A leucine on one of the target's helices lies at the heart of this site, with two glutamates nearby. The target is a PD(D/E)XK endonuclease domain-containing protein from Streptomyces, and the binder is an 83-residue miniprotein that lays two helices against it. All structures and all shifts in binding described here are computed, and none has been checked by experiment.

Target sequence: MEKKLSPKARGELTEAIVLAKLIEYGYSVSMPFGDNRRYDMIVDDGRQLHRVQVKTARDGRNAGTIEFNTVSVHPISGRKTRYDGQIEAFVAYHPGNHAFYWAPAAVCTGNVFRLRTAPAKNNQVYGTWLAEPYLLRPVT

Starting binder: MDDDRFAAREAARARERSSSSSSSASAFRAEARSLVREFEKFLRKMFENGGDGDDDDSILFIVSIFKMFLRKLDKFLKALRQQ

A model of the two together, with the target as the first chain:
């Protein structure tokens, strides 16, 4: 909490943790050579190849929620760039809950995808989705 | 022995070899998945410790080594599934 990983270290650590979970769950993963692509890995579930962007999820602004960006943010200009047509899914890891999510890009229509992991303390459910359907599952 | 009896025995031997190989491959897959799970637990602790006295370069180095091993384990598990 008081000591934070840098964005680069956090991203690399998240990618490694997601890679391990995907392998444990029976997926095959290919990593692109180079760093100029809009996806971090190709995930093979035995039926389809998915271009996947890995994200570190953070605690949401509302209690009982988590969220992650579904756009990239240029570090200097702050310009937000969508992944439309470039990926099939986000795989997000939330360190606090030790939980993994698979979110199809098609359902991520905004700049942030928000998931409810615990009941709301008030009626504030605007712009959030139930997390359970998006939990990463072992390959079938 | 006639051709039918010989063929039946050869088919039985093939099934027996396949069954034994499948059992050994299943045991190896379980061990590899257990090792992958231990790697995941170690990496998760790096989030919990938040670079506990370590700088980014140390974290990045450790992560790169684990990603390399995870890639090798993925290839190994893929090869076992094809047996």
């Amino acid at each position: 909490m008081e000591k934070k990983l840098s964005p680069k270290a956090r991203g690399e650590l998240t990618e490694a943790i997601v890679l391990a979970k995907l392998i444990e769950y029976g997926y095959s993963v290919s990593m692109p050579f180079g760093d100029n692509r809009r996806y971090d890995m190709i995930v093979d579930d035995g039926r389809q190849l998915h271009r996947v962007q890995v994200k570190t999820a953070r605690d949401g602004r509302n209690a009982g929620t988590i969220e992650f960006n579904t756009v990239s943010v240029h570090p200097i200009s702050g310009r937000k760039t969508r992944y439309d047509g470039q990926i099939e899914a986000f795989v997000a890891y939330h360190p606090g809950n030790h939980a993994f999510y698979w979110a199809p890009a098609a359902v991520c229509t905004g700049n942030v995808f928000r998931l409810r992991t615990a009941p709301a303390k008030n009626n504030q459910v605007y712009g959030t989705w139930l997390a359970e359907p998006y939990l990463l599952r072992p390959v079938t | 022995m006639d051709d039918d009896r010989f063929a039946a025995r050869e088919a039985a031997r093939a099934r027996e070899r396949s069954s034994s190989s499948s059992s050994s491959a299943s045991a190896f897959r379980a061990e590899a998945r257990s090792l992958v799970r231990e790697f995941e637990k170690f990496l998760r602790k790096m989030f919990e410790n938040g670079g506990d006295g370590d700088d980014d370069d140390s974290i990045l180095f450790i992560v790169s080594i684990f990603k390399m091993f995870l890639r090798k384990l993925d290839k190994f598990l893929k090869a076992l599934r094809q047996q």

Each mutant makes one edit to the current lead, initially the starting binder, and is compared with it. Edited residues belong to the binder, and the partners they touch belong to the target.

## Leu43Glu

Can a charge replace a leucine on the binder's first helix? Leu43 rests against target Leu13, Ala16 and Ile17. Leu43Glu is predicted to be strongly deleterious, and the mutant finds no reliable binding position. A carboxylate here would probably give up its water without gaining a polar partner.

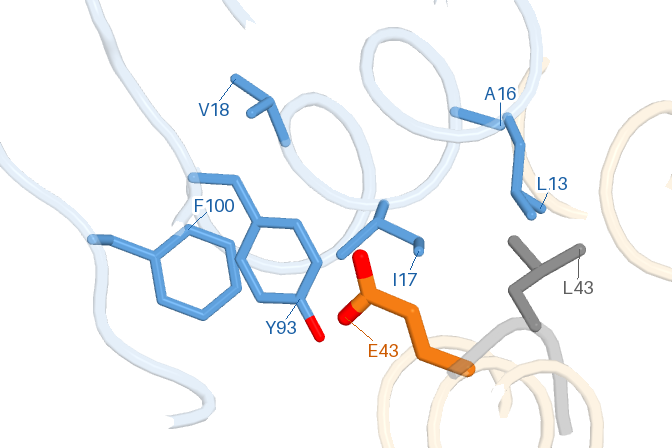
Leu43Glu overlaid on the earlier pose near Leu13, Ala16 and Ile17, with the old side chain gray, the new one orange and target residues blue. Here and below, any dashes link polar atoms that lie close in one sampled model; a bond that most other predictions lack is treated as absent in the text.

## Asp74Gln

What does a longer, uncharged side chain do on the second helix? Asp74 touches target Ile23 and hydrogen-bonds to the backbone of Val29. Asp74Gln is predicted to be beneficial and becomes the current lead. Glutamine keeps both contacts and adds packing against Ser28 and Val29, although binder Arg71 slips away from target Met31. The amide probably suits this strand because it bonds to the backbone without burying a charge.

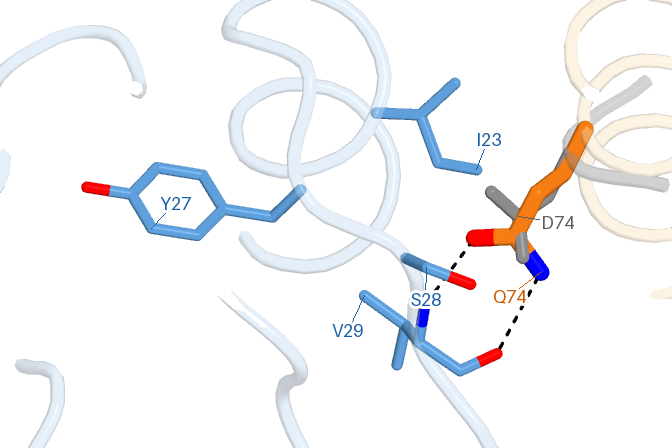
Asp74Gln beside target Ile23, Ser28 and Val29.

## Gly51Tyr

How does an aromatic ring fare in the binder's loop? Gly51 only grazes target Lys3 and Leu5. The prediction for Gly51Tyr is deleterious. Tyrosine makes no lasting contact with the target, so the contacts do little to explain the loss.

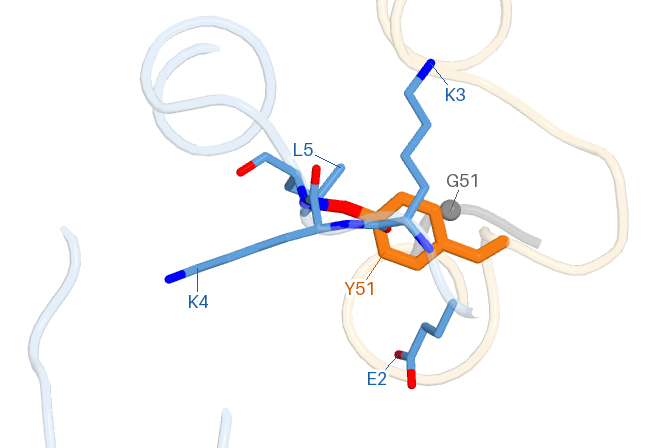
Gly51Tyr near target Lys3, Lys4 and Leu5.

## Lys67Arg

Is one positive charge as good as another? Lys67 forms salt bridges with target Glu12 and Glu15 and lies against Glu15 and Ala16. Lys67Arg is predicted to be deleterious. Arginine retains both bridges but loses the packing, which suggests that lysine's slender shape matters along with its charge.

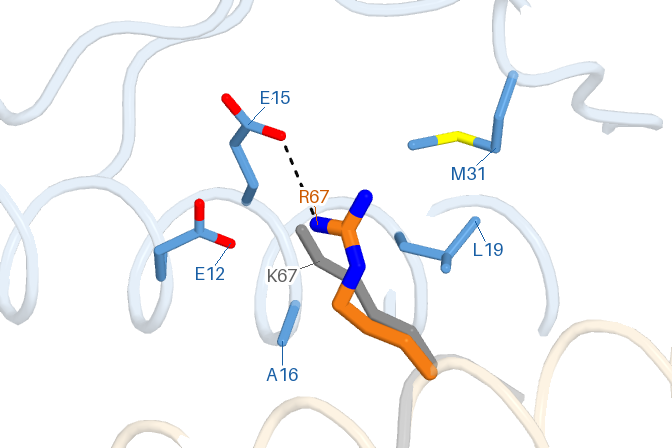
Lys67Arg with target Glu12, Glu15 and Ala16.

## Glu40Lys

What happens when a charge is reversed between mixed neighbors? Glu40 makes a salt bridge with target Lys21 but also sits near the like charge of Glu24. Glu40Lys is predicted to be severely deleterious, leaving no dependable model of the complex. Turning attraction to Lys21 into repulsion probably outweighs any relief near Glu24.

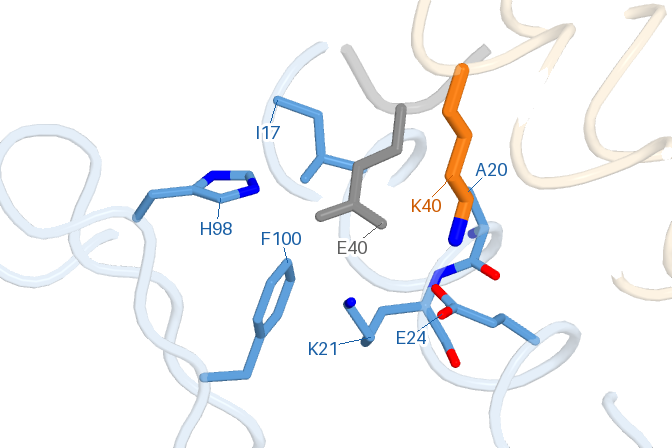
Glu40Lys overlaid on the earlier pose near target Lys21 and Glu24.

## Leu70Ile

Does it matter where a side chain branches? Leu70 nestles against target Leu19, Ala20 and Ile23. Moving the branch with Leu70Ile is predicted to be deleterious. Isoleucine still meets Leu19 and Ile23 but misses Ala20, so leucine seems to fill the space over that small residue better.

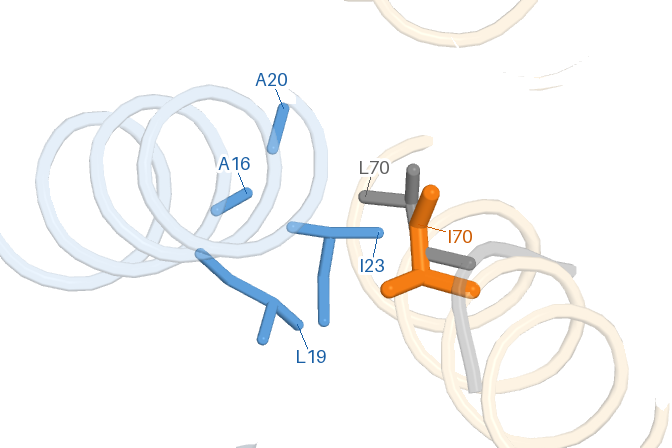
Leu70Ile against target Leu19, Ala20 and Ile23.

## Gly51Glu

What about an acid in the loop, where Gly51 brushes target Lys3 and Leu5? Gly51Glu is predicted to be neutral, and the current lead stays. Glutamate only skims Lys3 and forms no salt bridge. Glycine is evidently replaceable here, though neither substitute gains a grip on the target.

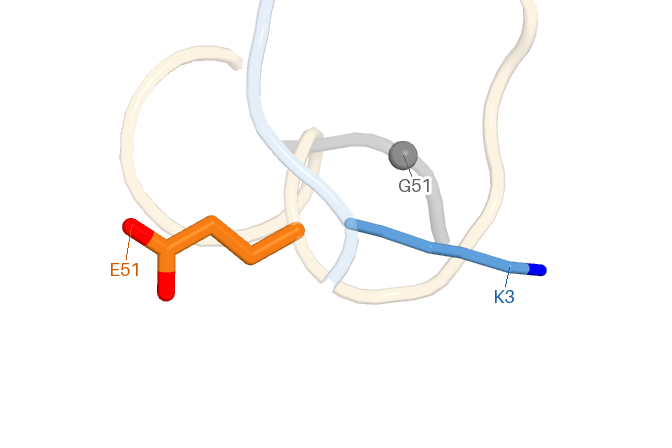
Gly51Glu near target Lys3, with the earlier binder overlaid on the new pose.

## Glu40Asp

Can a shorter acid do the job of Glu40, which pairs with target Lys21 close to Glu24? The prediction for Glu40Asp is strongly deleterious. No convincing bound arrangement emerges, even though the charge is unchanged. Aspartate, one carbon shorter, may be unable to reach Lys21, and it is also less comfortable in a helix.

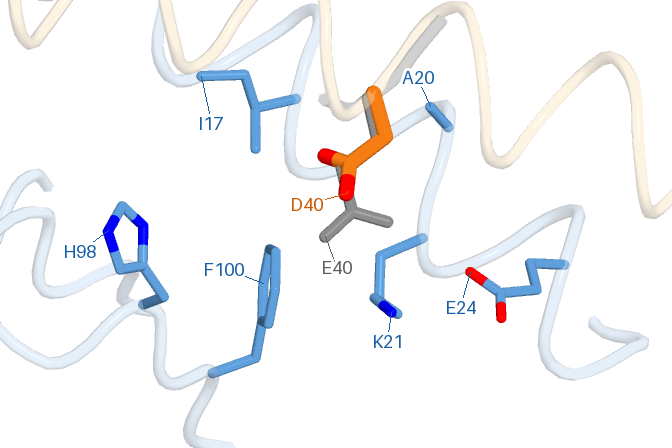
Glu40Asp near target Ala20, Lys21 and Glu24.

## Lys67Phe

Could a ring stand in for Lys67, which bridges target Glu12 and Glu15 while lying on Ala16? Lys67Phe is predicted to be highly deleterious, and the binder's placement becomes uncertain. Phenylalanine cannot form either salt bridge and would probably shield the two acids from water.

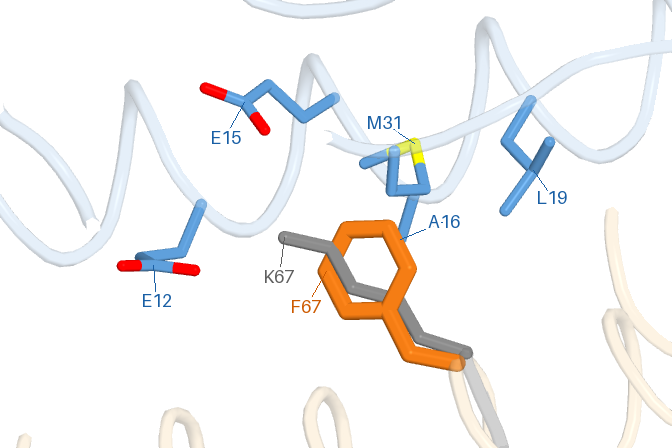
Lys67Phe near target Glu12, Glu15 and Ala16.

## Lys67Trp

And a ring that can donate a hydrogen bond? Lys67Trp replaces the same lysine, with its bridges to target Glu12 and Glu15. This edit is predicted to be strongly deleterious too, again without a trustworthy complex. Taken with arginine and phenylalanine, it suggests that the position needs a positive charge on a slim chain.

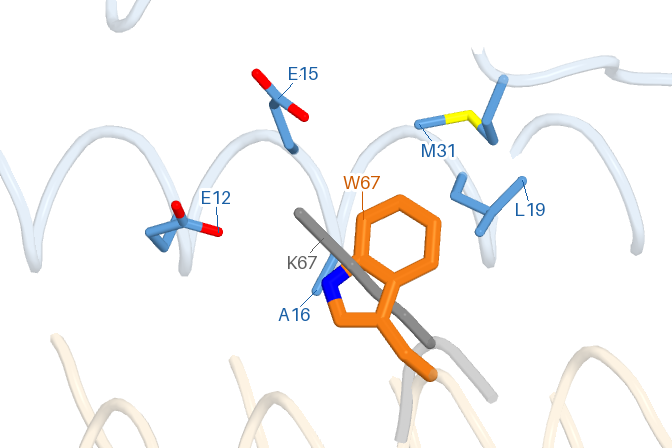
Lys67Trp near target Glu12, Glu15 and Ala16.

## Val63Leu

What does one more carbon do mid-interface? Val63 sits against target Glu12 and Leu13. Val63Leu is predicted to be deleterious. Leucine touches the same two residues, so the contacts offer no clear cause, though the space may simply be sized for valine.

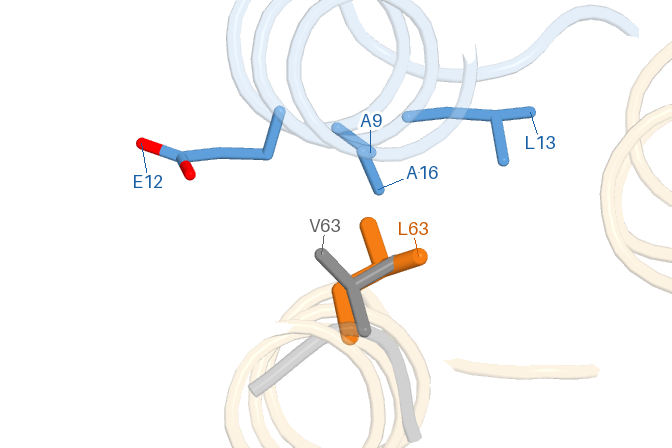
Val63Leu against target Glu12 and Leu13.

## Glu40Gln

What if Glu40 keeps its length but sheds the charge that attracts target Lys21 and opposes Glu24? Glu40Gln is predicted to be deleterious, though less so than lysine or aspartate. Glutamine hydrogen-bonds to His98 and the Ile17 backbone, and touches Ile17, Lys21, His98 and Phe100. These contacts apparently cannot repay the lost salt bridge, and the three substitutions together point to a need for both charge and reach.

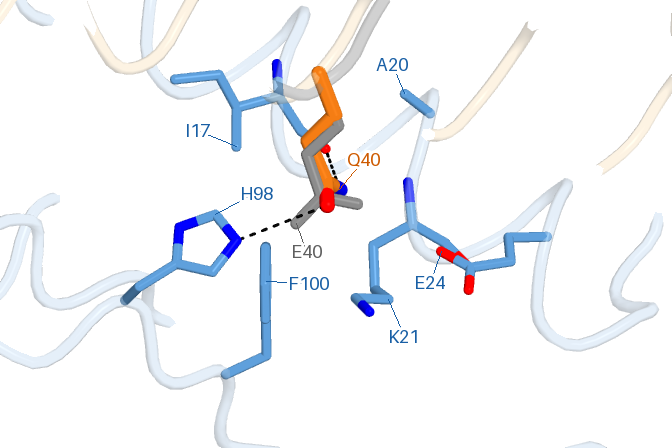
Glu40Gln among target Ile17, Lys21, His98 and Phe100.

## Leu60Gln

Should a leucine facing charged residues be polar instead? Leu60 leans on target Lys8 and Glu12. For Leu60Gln, the predicted effect is deleterious. Glutamine keeps only the contact with Lys8 and adds no hydrogen bond. Charged side chains have hydrocarbon stems, and leucine probably covers these better.

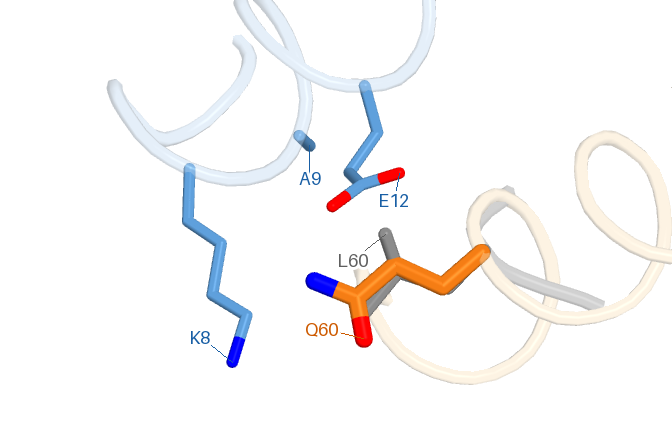
Leu60Gln beside target Lys8, Ala9 and Glu12.

## Phe47Met

How does a flexible chain compare with a ring in a many-sided pocket? Phe47 touches target Leu5, Arg10, Leu13, Thr14, Ile17, Tyr93 and Pro95. Phe47Met is predicted to be strongly beneficial, and this mutant takes over as the current lead.

Methionine drops Thr14 and keeps the rest, with Leu5 coming and going between models. Elsewhere, binder Glu40 now meets target Ala20 and binder Ile59 meets target Leu13, while binder Arg44 loses packing against target His98. The pliable side chain may let both helices settle more snugly, which would matter more than the contacts it gives up.

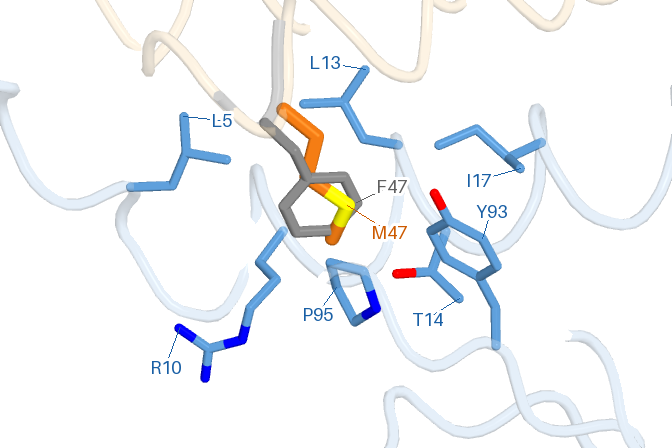
Phe47Met among target Arg10, Leu13, Ile17, Tyr93 and Pro95.

## Leu43Ile

Will an isomer serve for Leu43, which covers target Leu13, Ala16 and Ile17? Leu43Ile is predicted to be strongly deleterious. Isoleucine misses Ala16, and its binder neighbors shift: Val36 leaves target Ile23, Arg44 trades packing on target Ile17 and Tyr93 for His98, and Glu40 meets target Ile17. Branching next to the backbone probably unseats the helix. Alongside the glutamate result, this suggests a need for both nonpolar character and leucine's shape.

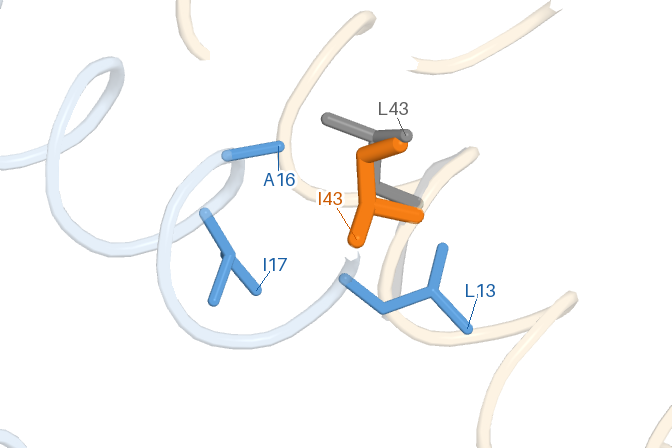
Leu43Ile against target Leu13, Ala16 and Ile17.

## Arg33Leu

What does a nonpolar residue do at the rim? Arg33, on the first helix, makes only glancing contact with target Glu24. Arg33Leu is predicted to be beneficial and is carried forward in the current lead. Leucine lightly brushes Ile23 as well as Glu24. A little nonpolar cover may help, but such faint contacts do not really explain the gain.

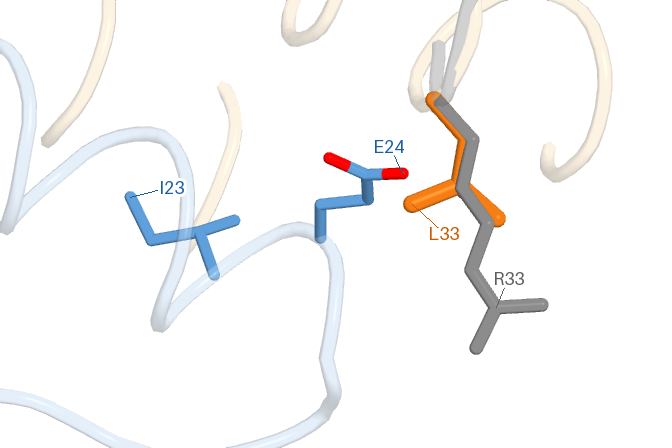
Arg33Leu near target Ile23 and Glu24.

## Gly50Met

What comes of adding a side chain at Gly50, a loop residue that skims target Lys3, Lys4 and Leu5? Gly50Met is predicted to be neutral and is not kept. Methionine merely grazes Leu5, so this loop again appears to offer little purchase.

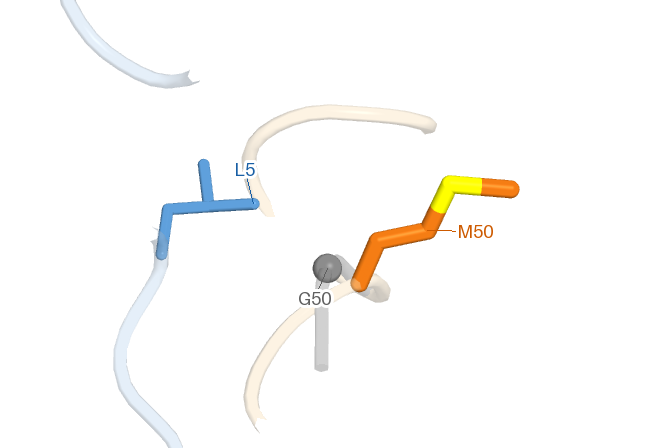
Gly50Met near target Leu5.

## Arg44Gln

Does Arg44 need its charge? It lies against target Ile17 and Tyr93 and hydrogen-bonds to His98. The prediction for Arg44Gln is neutral, leaving the current lead in place. Glutamine touches all three but lacks the hydrogen bond. Binder Glu40 and Glu48 gain packing on target Lys21 and His98 respectively, while binder Met47 loses target Leu5. These small exchanges seem to cancel.

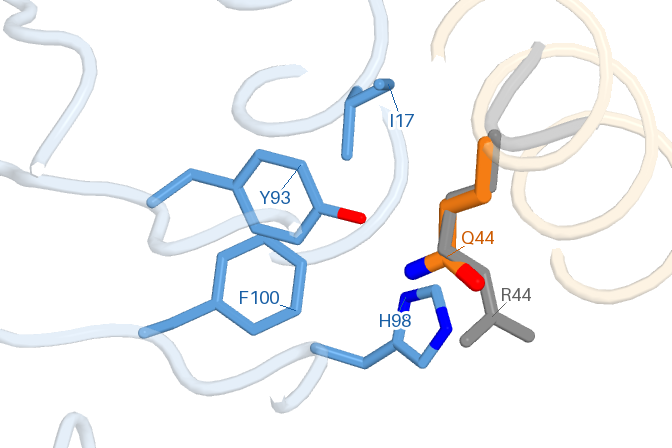
Arg44Gln with target Ile17, Tyr93 and His98.

## Arg71Gln

What can an amide do in place of Arg71, which sits at the edge of contact with target Leu19 and Met31? Arg71Gln is predicted to be neutral and is not adopted. Glutamine hydrogen-bonds to the Val29 backbone and rests on Met31, while binder Met47 loses target Leu5. A new hydrogen bond this near the solvent may be worth little more than the water it displaces.

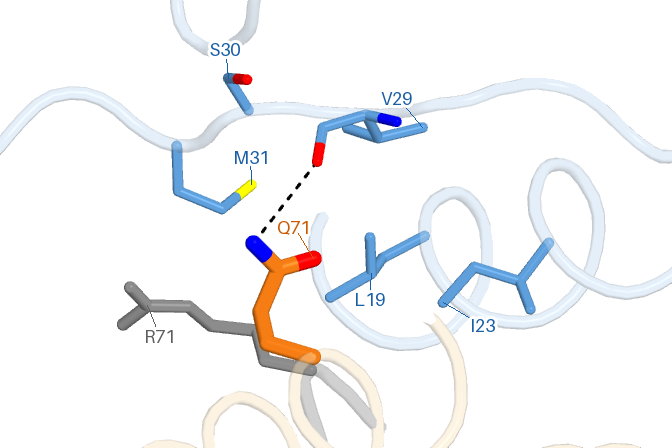
Arg71Gln beside target Leu19, Val29 and Met31.

## What the target asks of a binder

The best design carries Asp74Gln, Phe47Met and Arg33Leu. It is predicted to be a large improvement on the starting binder, and its interface is modelled with confidence.

Final binder: MDDDRFAAREAARARERSSSSSSSASAFRAEALSLVREFEKFLRKMMENGGDGDDDDSILFIVSIFKMFLRKLQKFLKALRQQ

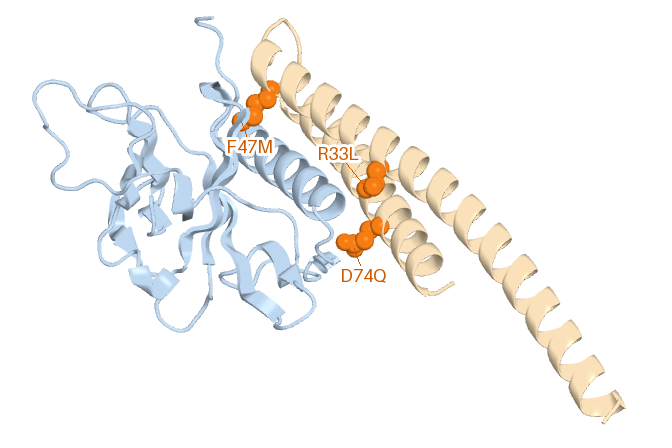
The final complex, with the target pale blue, the binder pale orange and the side chains that differ from the start as orange spheres.

The predictions favor a closely fitted nonpolar core along the target helix that bears Leu13, Ala16, Ile17 and Ala20. On the binder, that means leucine at 43 and 70, valine at 63 and flexible methionine rather than phenylalanine at 47, with Leu60 covering target Lys8 and Glu12. Binder Val36, Met46 and Ile59 add to this packing but were not varied.

Around the core, the predictions favor charges of the right length: binder Glu40 for target Lys21, and binder Lys67 for target Glu12 and Glu15. Glutamine is preferred to aspartate at 74, against the target strand at Val29, and leucine to arginine at 33. Binder positions 44 and 71 accept glutamine without gain, and the loop at 50 and 51 yields nothing from the side chains tried.

The changes to avoid, by these predictions, are an acid at 43, isoleucine at 43 or 70, extra bulk at 63, a polar residue at 60 and tyrosine at 51. Above all, they favor leaving Leu43, Glu40 and Lys67 intact, since even close chemical relatives fit those positions less well.